# Substitutions in a minibinder against ribosomal protein uS19

The binder covers an elongated surface of small ribosomal subunit protein uS19, running from its basic N-terminal tail across nonpolar loop residues to short helices bearing glutamates. The starting design is a 94-residue minibinder with three helices. All structures and binding effects are computed by a model, and none is measured.

Target sequence: MPRSIKKGPFVDNHLIKKVEKAVAGNDKRPIKTWSRRSMIVPEMVGLTIAVHNGRLHVPVYVTENMVGYKLGEFAATRTFRGHSGDRKAKGAEESKASE

Starting design: GLERELEKAEREYRKLDKRYSDSRLKEYGDIADRRYAELAEEYREARGDPRRRREILRRMKVLKEFKAQAKEVREVKEEYRRLIARLKREIASQ

Folding the sequences together gives this model.
């Protein structure tokens, strides 16, 4: 028996179905998902995927530079981390992630 | 029997091939290779910027993993093709 394919570029089935439908229909409307763990694959480039971060769906316009990342990388979770030091003021990394 | 095994193998292969066609897997590899080369150049240009270099290395690792996952799927598809061909030969020899 051939090996399990659990290790392929993972995309939740519900998400890949929506992506394929949008591409086939040339539908540019944002796709809502909770699937933060799904990997960004080339089929998604040019679409807007609204990824839930625990509070709201964050719209992510997918570019080729994002392929291979998980969708959750671009929809930061909002957690309370009020440790000494103002980590939220240092969170300008989101403005740099668009490179 | 053999016919039931063939039917199961073909069904699993079709599911895999629908999600990961050969052309799609090639595209995944080609994009990963191109982006990896671009990041390697960015890494060289970021000399003296250790924060940027760490981010570039992280991105390169992501692409290496992505390519490896696509390669594994290609290998599993080849295993299915071999299994299906063998089962067909065995059935035909009955």
């Amino acid at each position: 028996m051939p090996r399990s394919i659990k290790k392929g570029p993972f995309v939740d089935n519900h998400l890949i179905k929506k992506v394929e439908k949008a591409v086939a229909g040339n539908d540019k409307r944002p796709i809502k998902t909770w699937s933060r763990r799904s990997m960004i694959v080339p089929e998604m480039v040019g679409l807007t995927i609204a990824v839930h971060n625990g509070r709201l769906h964050v719209p992510v316009y997918v570019t080729e530079n994002m392929v291979g990342y998980k969708l959750g990388e671009f929809a930061a979770t909002r957690t309370f981390r009020g440790h000494s030091g103002d980590r939220k003021a240092k969170g300008a990394e989101e403005s740099k992630a668009s490179e | 029997g053999l016919e039931r095994e063939l039917e199961k193998a073909e069904r699993e292969y079709r599911k895999l091939d629908k999600r990961y066609s050969d052309s799609r897997l090639k595209e995944y590899g080609d994009i990963a290779d191109r982006r990896y080369a671009e990041l390697a150049e960015e890494y060289r240009e970021a000399r003296g910027d250790p924060r940027r270099r760490r981010e570039i290395l992280r991105r390169m690792k992501v692409l290496k993993e992505f390519k490896a996952q696509a390669k594994e799927v290609r290998e599993v598809k080849e295993e299915y093709r071999r299994l299906i061909a063998r089962l067909k030969r065995e059935i035909a020899s009955q």

Residues belong to the binder unless labelled as the target's. Each design is made from, and compared with, the current lead, which is initially the starting design.

## E27K + P50R

E27K + P50R is predicted to be advantageous and becomes the current lead. E27 in helix 2 only grazes target P42, and neither K27 nor either residue at position 50 holds a steady contact. The contacts do not explain the gain, although removing negative charge near the target's glutamates, or a proline from helix 3, could help.

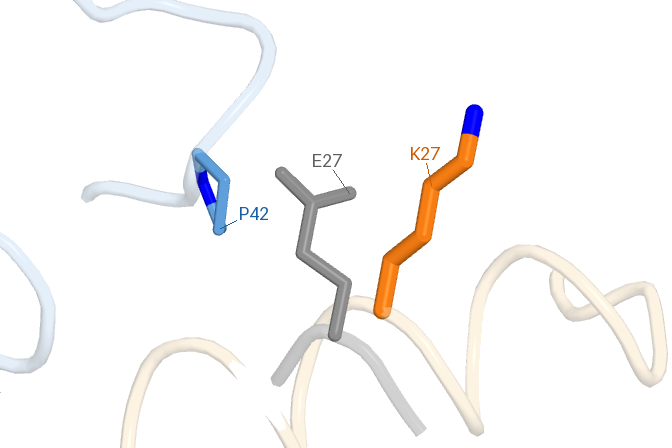
E27K beside target P42, with the old side chain gray, the new one orange and target residues blue. In every panel, a dashed line is a polar contact in that particular model; the text follows the consensus of the predictions, so the two can differ.

## F66Y + Q69E + A70Y

These helix 3 substitutions are predicted to be severely damaging. F66 packs against target P9, M39, P42, V67 and G68. In a shifted pose, Y66 leaves M39, V67 and G68 and, like Y70, hydrogen-bonds to target E43. E69 bonds to the backbone of target G8. The new polar contacts apparently cannot repay the displaced nonpolar packing.

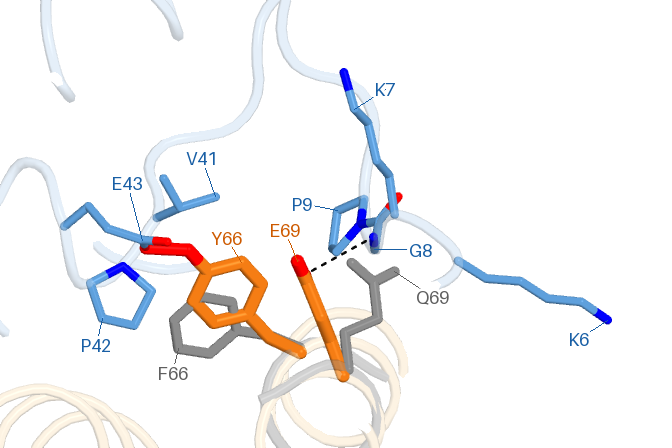
F66Y and Q69E near target G8, P9 and E43, with the old binder overlaid on the new pose.

## L39N + V62T + L83Y

The model predicts that L39N + V62T + L83Y is advantageous, making it the current lead. N39 in helix 2 hydrogen-bonds to target Y69, where leucine had no steady contact. In helix 3, position 62 trades target G68 for K70 while keeping Y69, and the larger Y83 reaches target M1 as well as P2. The pose shifts, bringing Y20 and L25 onto target F10. No single substitution can take the credit.

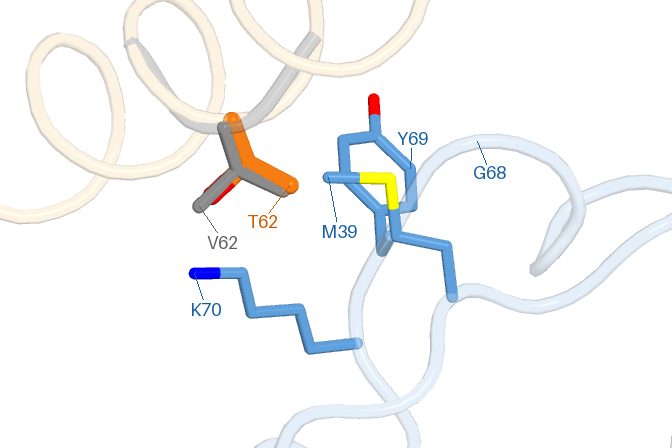
V62T near target G68, Y69 and K70, with the old binder overlaid on the new pose.

## R24N + R58M

R24N + R58M is predicted to be damaging and is not kept. In the current lead, R24 in helix 2 forms a salt bridge with target E43, and R58 in helix 3 forms one with target E73. Neither neutral replacement holds a steady contact. K27 picks up target E43, but this seems insufficient compensation.

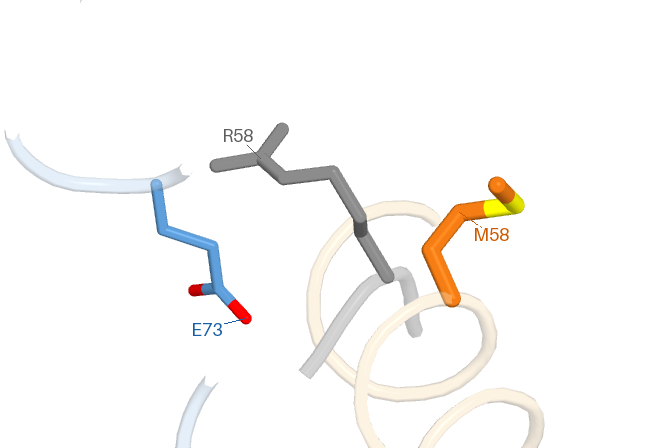
R58M beside target E73.

## E12N + L63V

This pair is advantageous in the prediction and is carried forward as the current lead. E12 in helix 1 only brushes target M1, and N12 makes no steady contact. The smaller V63 in helix 3 keeps leucine's packing on target Y69 but releases G68. These contacts offer no clear reason for the gain.

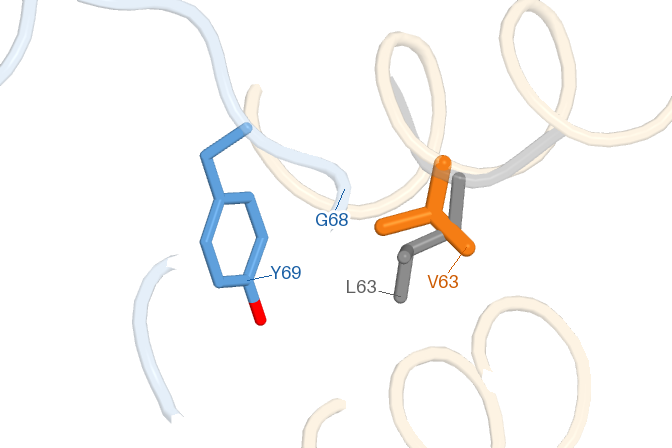
L63V beside target G68 and Y69.

## K27Y + F66V

For K27Y + F66V, the predicted effect is strongly damaging. Both lysine and tyrosine at position 27 pack on target P42. F66 now spans target F10, M39, V41 and G68, whereas valine reaches only M39. An underfilled hydrophobic patch is the likely cause, although position 27 also loses its charge.

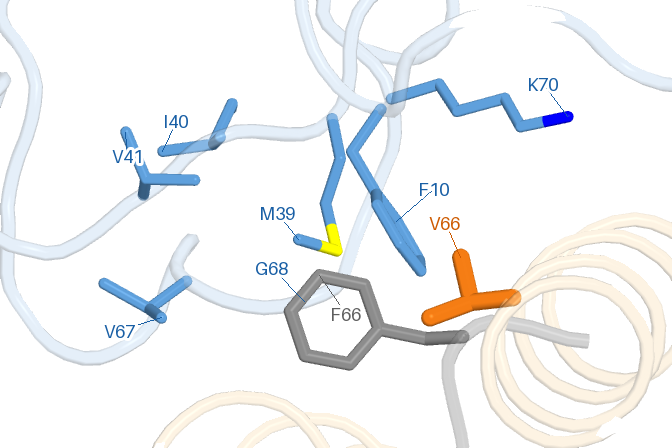
F66V among target F10, M39, V41 and G68.

## Y20A + R24P + E75L

Y20A + R24P + E75L is predicted to be highly damaging, and no reliable pose emerges. In the current lead, loop residue Y20 packs on target P9 and F10 and bonds to the P9 backbone, while R24 and E75 (helix 3) pair with target E43 and R3, respectively. The replacements lack the ring and charges needed for those interactions, and proline may also distort helix 2.

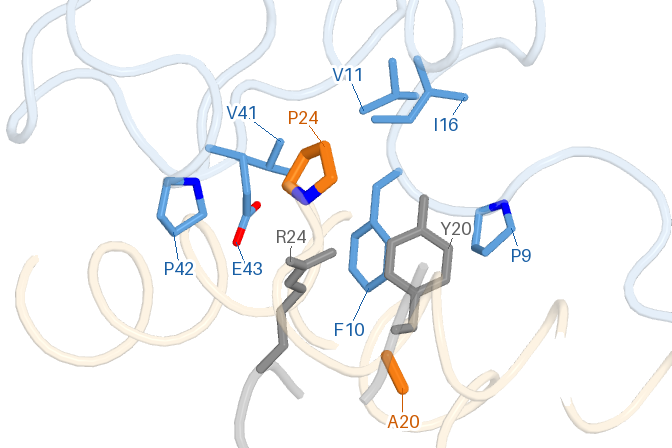
R24P and Y20A near target P9, F10 and E43, with the variant overlaid on the earlier design's pose.

## R19Q + T62V + Y83L

Combining R19Q with the reversions T62V + Y83L is predicted to be very damaging. R19 in helix 1 packs on target I16 and forms a salt bridge with target E20, and glutamine does neither. V62 returns from target K70 to G68, and L83 loses target M1. The pose shifts and Y20 and L25 leave target F10, undoing packing gained earlier.

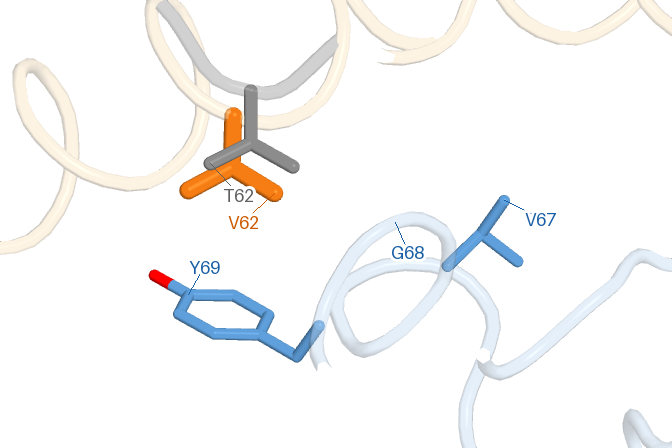
T62V near target G68 and Y69, with the old binder overlaid on the new pose.

## R24P + F66M

The prediction for R24P + F66M is severely damaging, with no dependable placement of the binder. The pair removes both the charge facing target E43 and the ring against target F10. This design and the earlier one without a reliable pose share R24P, which casts suspicion on the proline without isolating it.

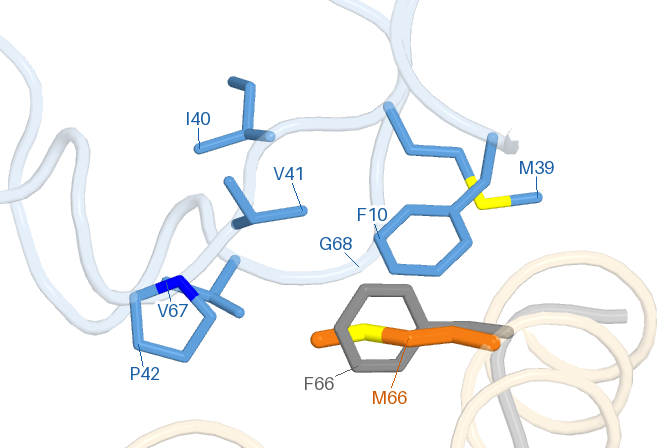
F66M near target F10, M39 and V41.

## R59M + Y83F

R59M + Y83F is predicted to be tolerated, with essentially no change, so the current lead stands. Methionine at helix 3 position 59 packs on target Y69 as arginine does, and F83 still covers target M1 and P2. Side-chain length and an aromatic ring, respectively, appear to matter more here than the charge or the hydroxyl.

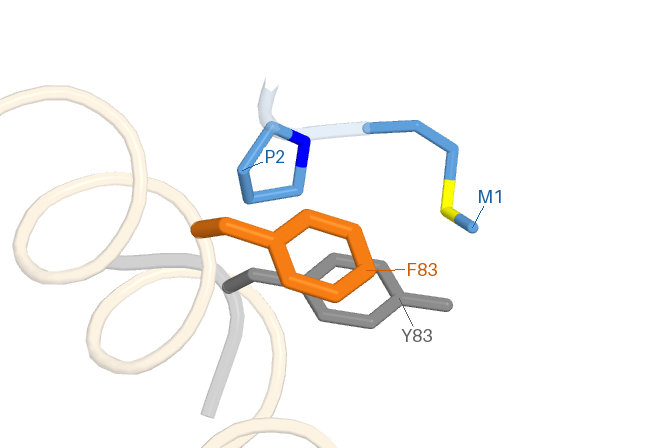
Y83F beside target M1 and P2.

## F66L + Y80L

These helix 3 substitutions are strongly damaging according to the model. L80 keeps tyrosine's contact with target P2, but L66 retains only target M39, losing F10, V41 and G68. The resemblance to valine suggests that hydrophobicity alone is not enough at position 66, and that the broad, flat ring matters.

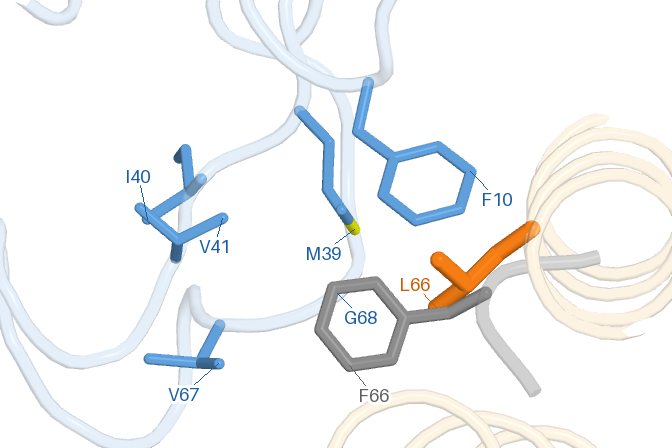
F66L among target F10, M39, V41 and G68.

## R35T + N39H + Q69L

R35T + N39H + Q69L is expected to be highly damaging. R35 in helix 2 hydrogen-bonds to the backbone of target E64, N65 and V67 and forms a salt bridge with E64, whereas the short threonine scarcely reaches them. H39 loses the hydrogen bond to target Y69. L69 exchanges glutamine's bond to the target F10 backbone for packing on target G8, P9 and M39. The lost polar interactions probably outweigh that packing.

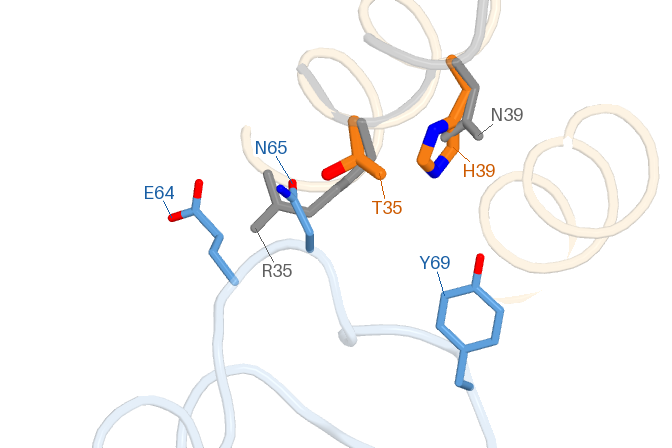
R35T and N39H near target E64, N65 and Y69, with the old binder overlaid on the new pose.

## R35M + R59N + E72N

A strongly damaging effect is predicted for R35M + R59N + E72N. M35 packs on target E64 and V67 but cannot supply arginine's hydrogen bonds or charge. N59 bonds to target Y69 instead of packing on it, and N72 in helix 3 trades a salt bridge with target R3 for contact with target K6. The shifted pose also puts E38 near target E64, where like charges may repel.

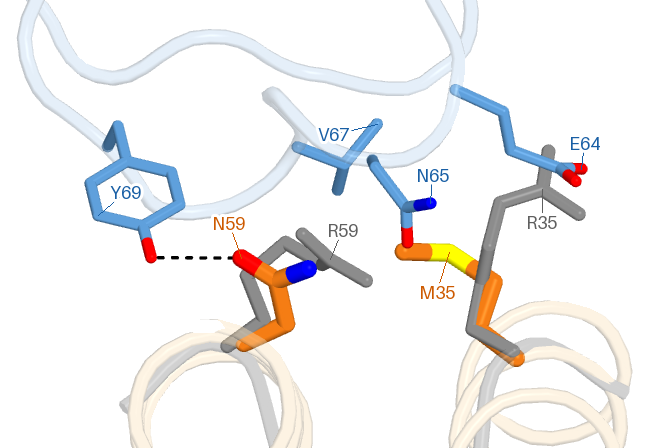
R35M and R59N near target E64, V67 and Y69, with the old binder overlaid on the new pose.

## Q69Y + E79L

Q69Y + E79L is predicted to be very damaging. The new tyrosine leaves target F10 to pack on target I5, G8 and P9 and bond to the target K6 backbone. L79, farther along helix 3, keeps target P2 but loses the salt bridge to target R3. The added packing seems a poor exchange for the original polar pairings.

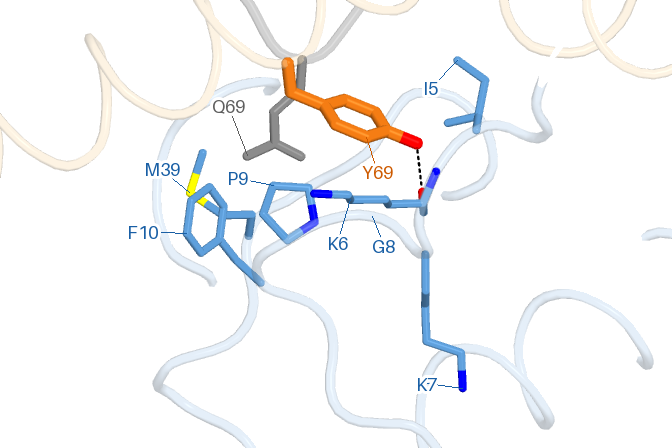
Q69Y near target I5, K6, G8, P9 and F10.

## L25N + A70R

The model finds L25N + A70R severely damaging. L25 in helix 2 and A70 in helix 3 both pack on target F10, and neither replacement holds a steady contact. The pose shifts, and Y20 loses target P9 and F10. Polar or bulky charged side chains probably disrupt the nonpolar enclosure around this ring.

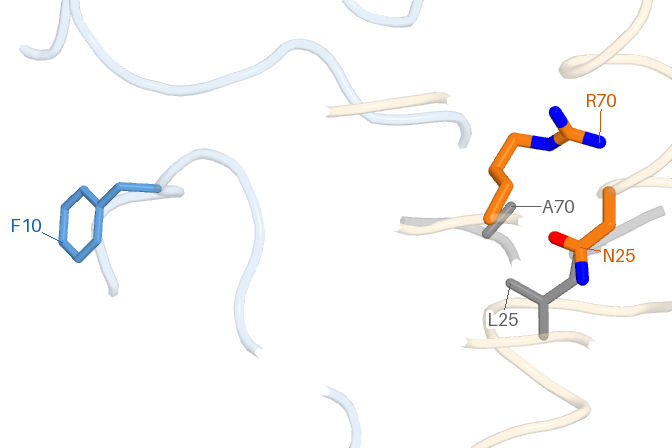
A70R and L25N beside target F10.

## R51K + R59I

These helix 3 substitutions are predicted to be highly damaging. Position 51 has no steady target contact before or after, while I59 largely withdraws from target Y69. L25 also loses target F10. Since methionine is tolerated at position 59, the shorter, branched isoleucine may lack reach, although R51K could contribute.

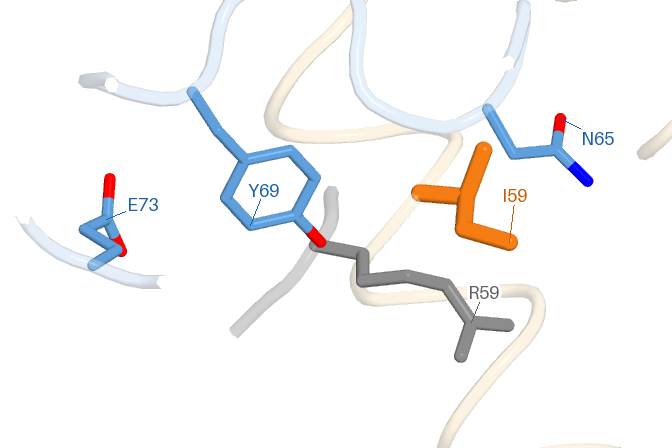
R59I near target N65, Y69 and E73.

## N39L + Y83L

The double reversion N39L + Y83L is strongly damaging in the prediction. L39 cannot hydrogen-bond to target Y69, and L83 keeps target P2 but loses M1. R19 also loses its salt bridge with target E20. Because T62 is retained, at least one of N39 and Y83 appears important to the current lead.

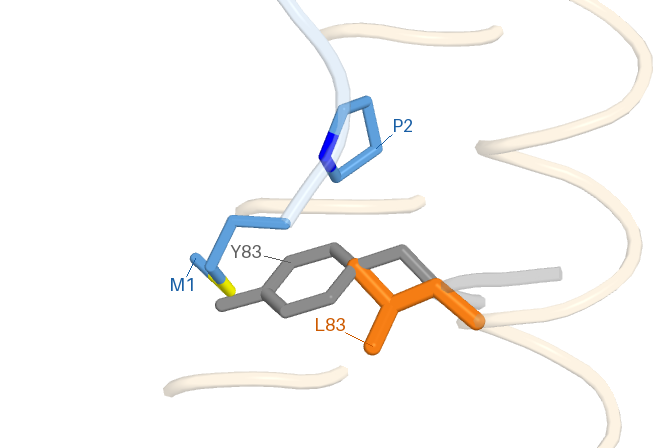
Y83L beside target M1 and P2.

## R34L + F66M

R34L + F66M is predicted to be damaging, though less so than the other designs that replace F66. R34 in helix 2 has only marginal contact with target E64, and L34 has no steady contact. M66 keeps target F10 and M39 but loses V41 and G68, suggesting that flexible methionine partly mimics the ring. F66M retains a pose here, further implicating the proline in R24P + F66M.

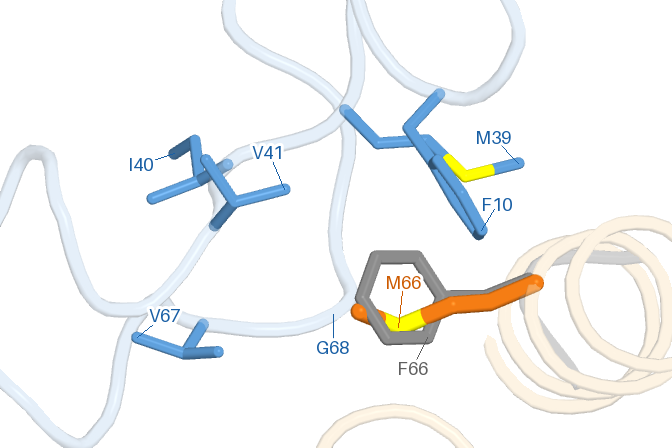
F66M among target F10, M39, V41 and G68.

## R35A + E72M

For R35A + E72M, the model predicts a severely damaging effect. Alanine gives up arginine's network with target E64, N65 and V67, and only grazes target Y69. M72 packs on target I5 in place of the salt bridge to target R3. Either loss could account for the result.

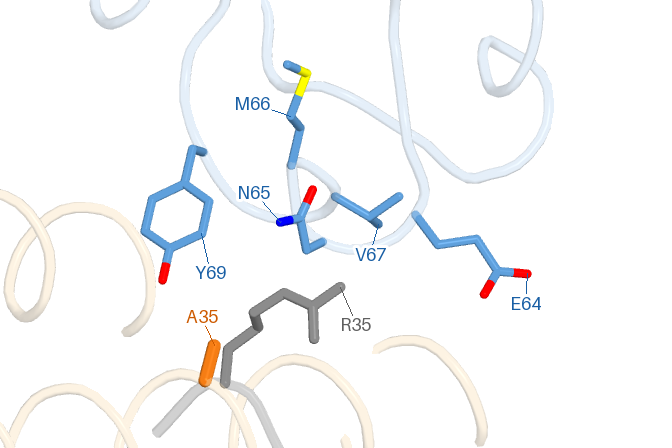
R35A near target E64, N65, V67 and Y69.

## The best design

The best design carries E12N + E27K + L39N + P50R + V62T + L63V + L83Y. It is predicted to bind far better than the starting design, with a confidently modelled interface.

Final sequence: GLERELEKAERNYRKLDKRYSDSRLKKYGDIADRRYAENAEEYREARGDRRRRREILRRMKTVKEFKAQAKEVREVKEEYRRYIARLKREIASQ

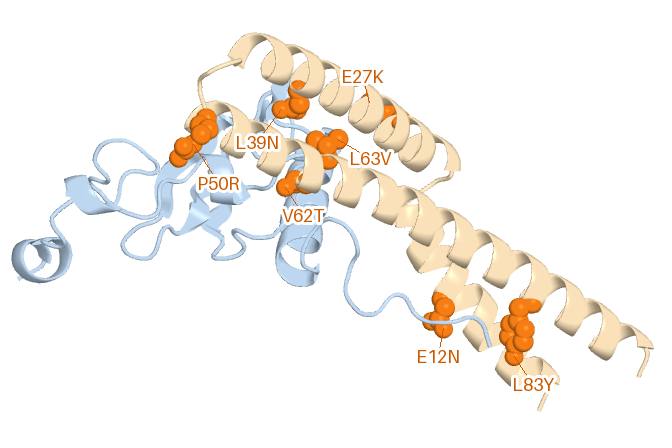
The final complex, with the target pale blue, the binder pale orange and side chains that differ from the start shown as orange spheres.

## What the target wants from a binder

Because substitutions are tested in groups, preferences at single positions are inferences. The predictions favor a nonpolar enclosure for target F10, built from Y20, L25, Y28, a small A70 and F66, whose ring also covers target M39, V41 and G68. Q69 adds a hydrogen bond to the target F10 backbone.

Around this core, they favor complementary charge. Arginines at 19, 24 and 35 meet target E20, E43 and E64, respectively, with R35 also bonding to the target backbone. Glutamates at 72, 75 and 79 face target R3. Target Y69 suits a hydrogen-bonding asparagine at 39 and a long arginine or methionine at 59, with T62 and V63 packing alongside. Target M1 and P2 suit tyrosine or phenylalanine at 83.

The predictions argue against replacing F66, placing proline at 24, putting polar or bulky residues at 25 and 70, and trading the salt bridges and hydrogen bonds of R35, Q69 and the glutamates for extra hydrophobic packing.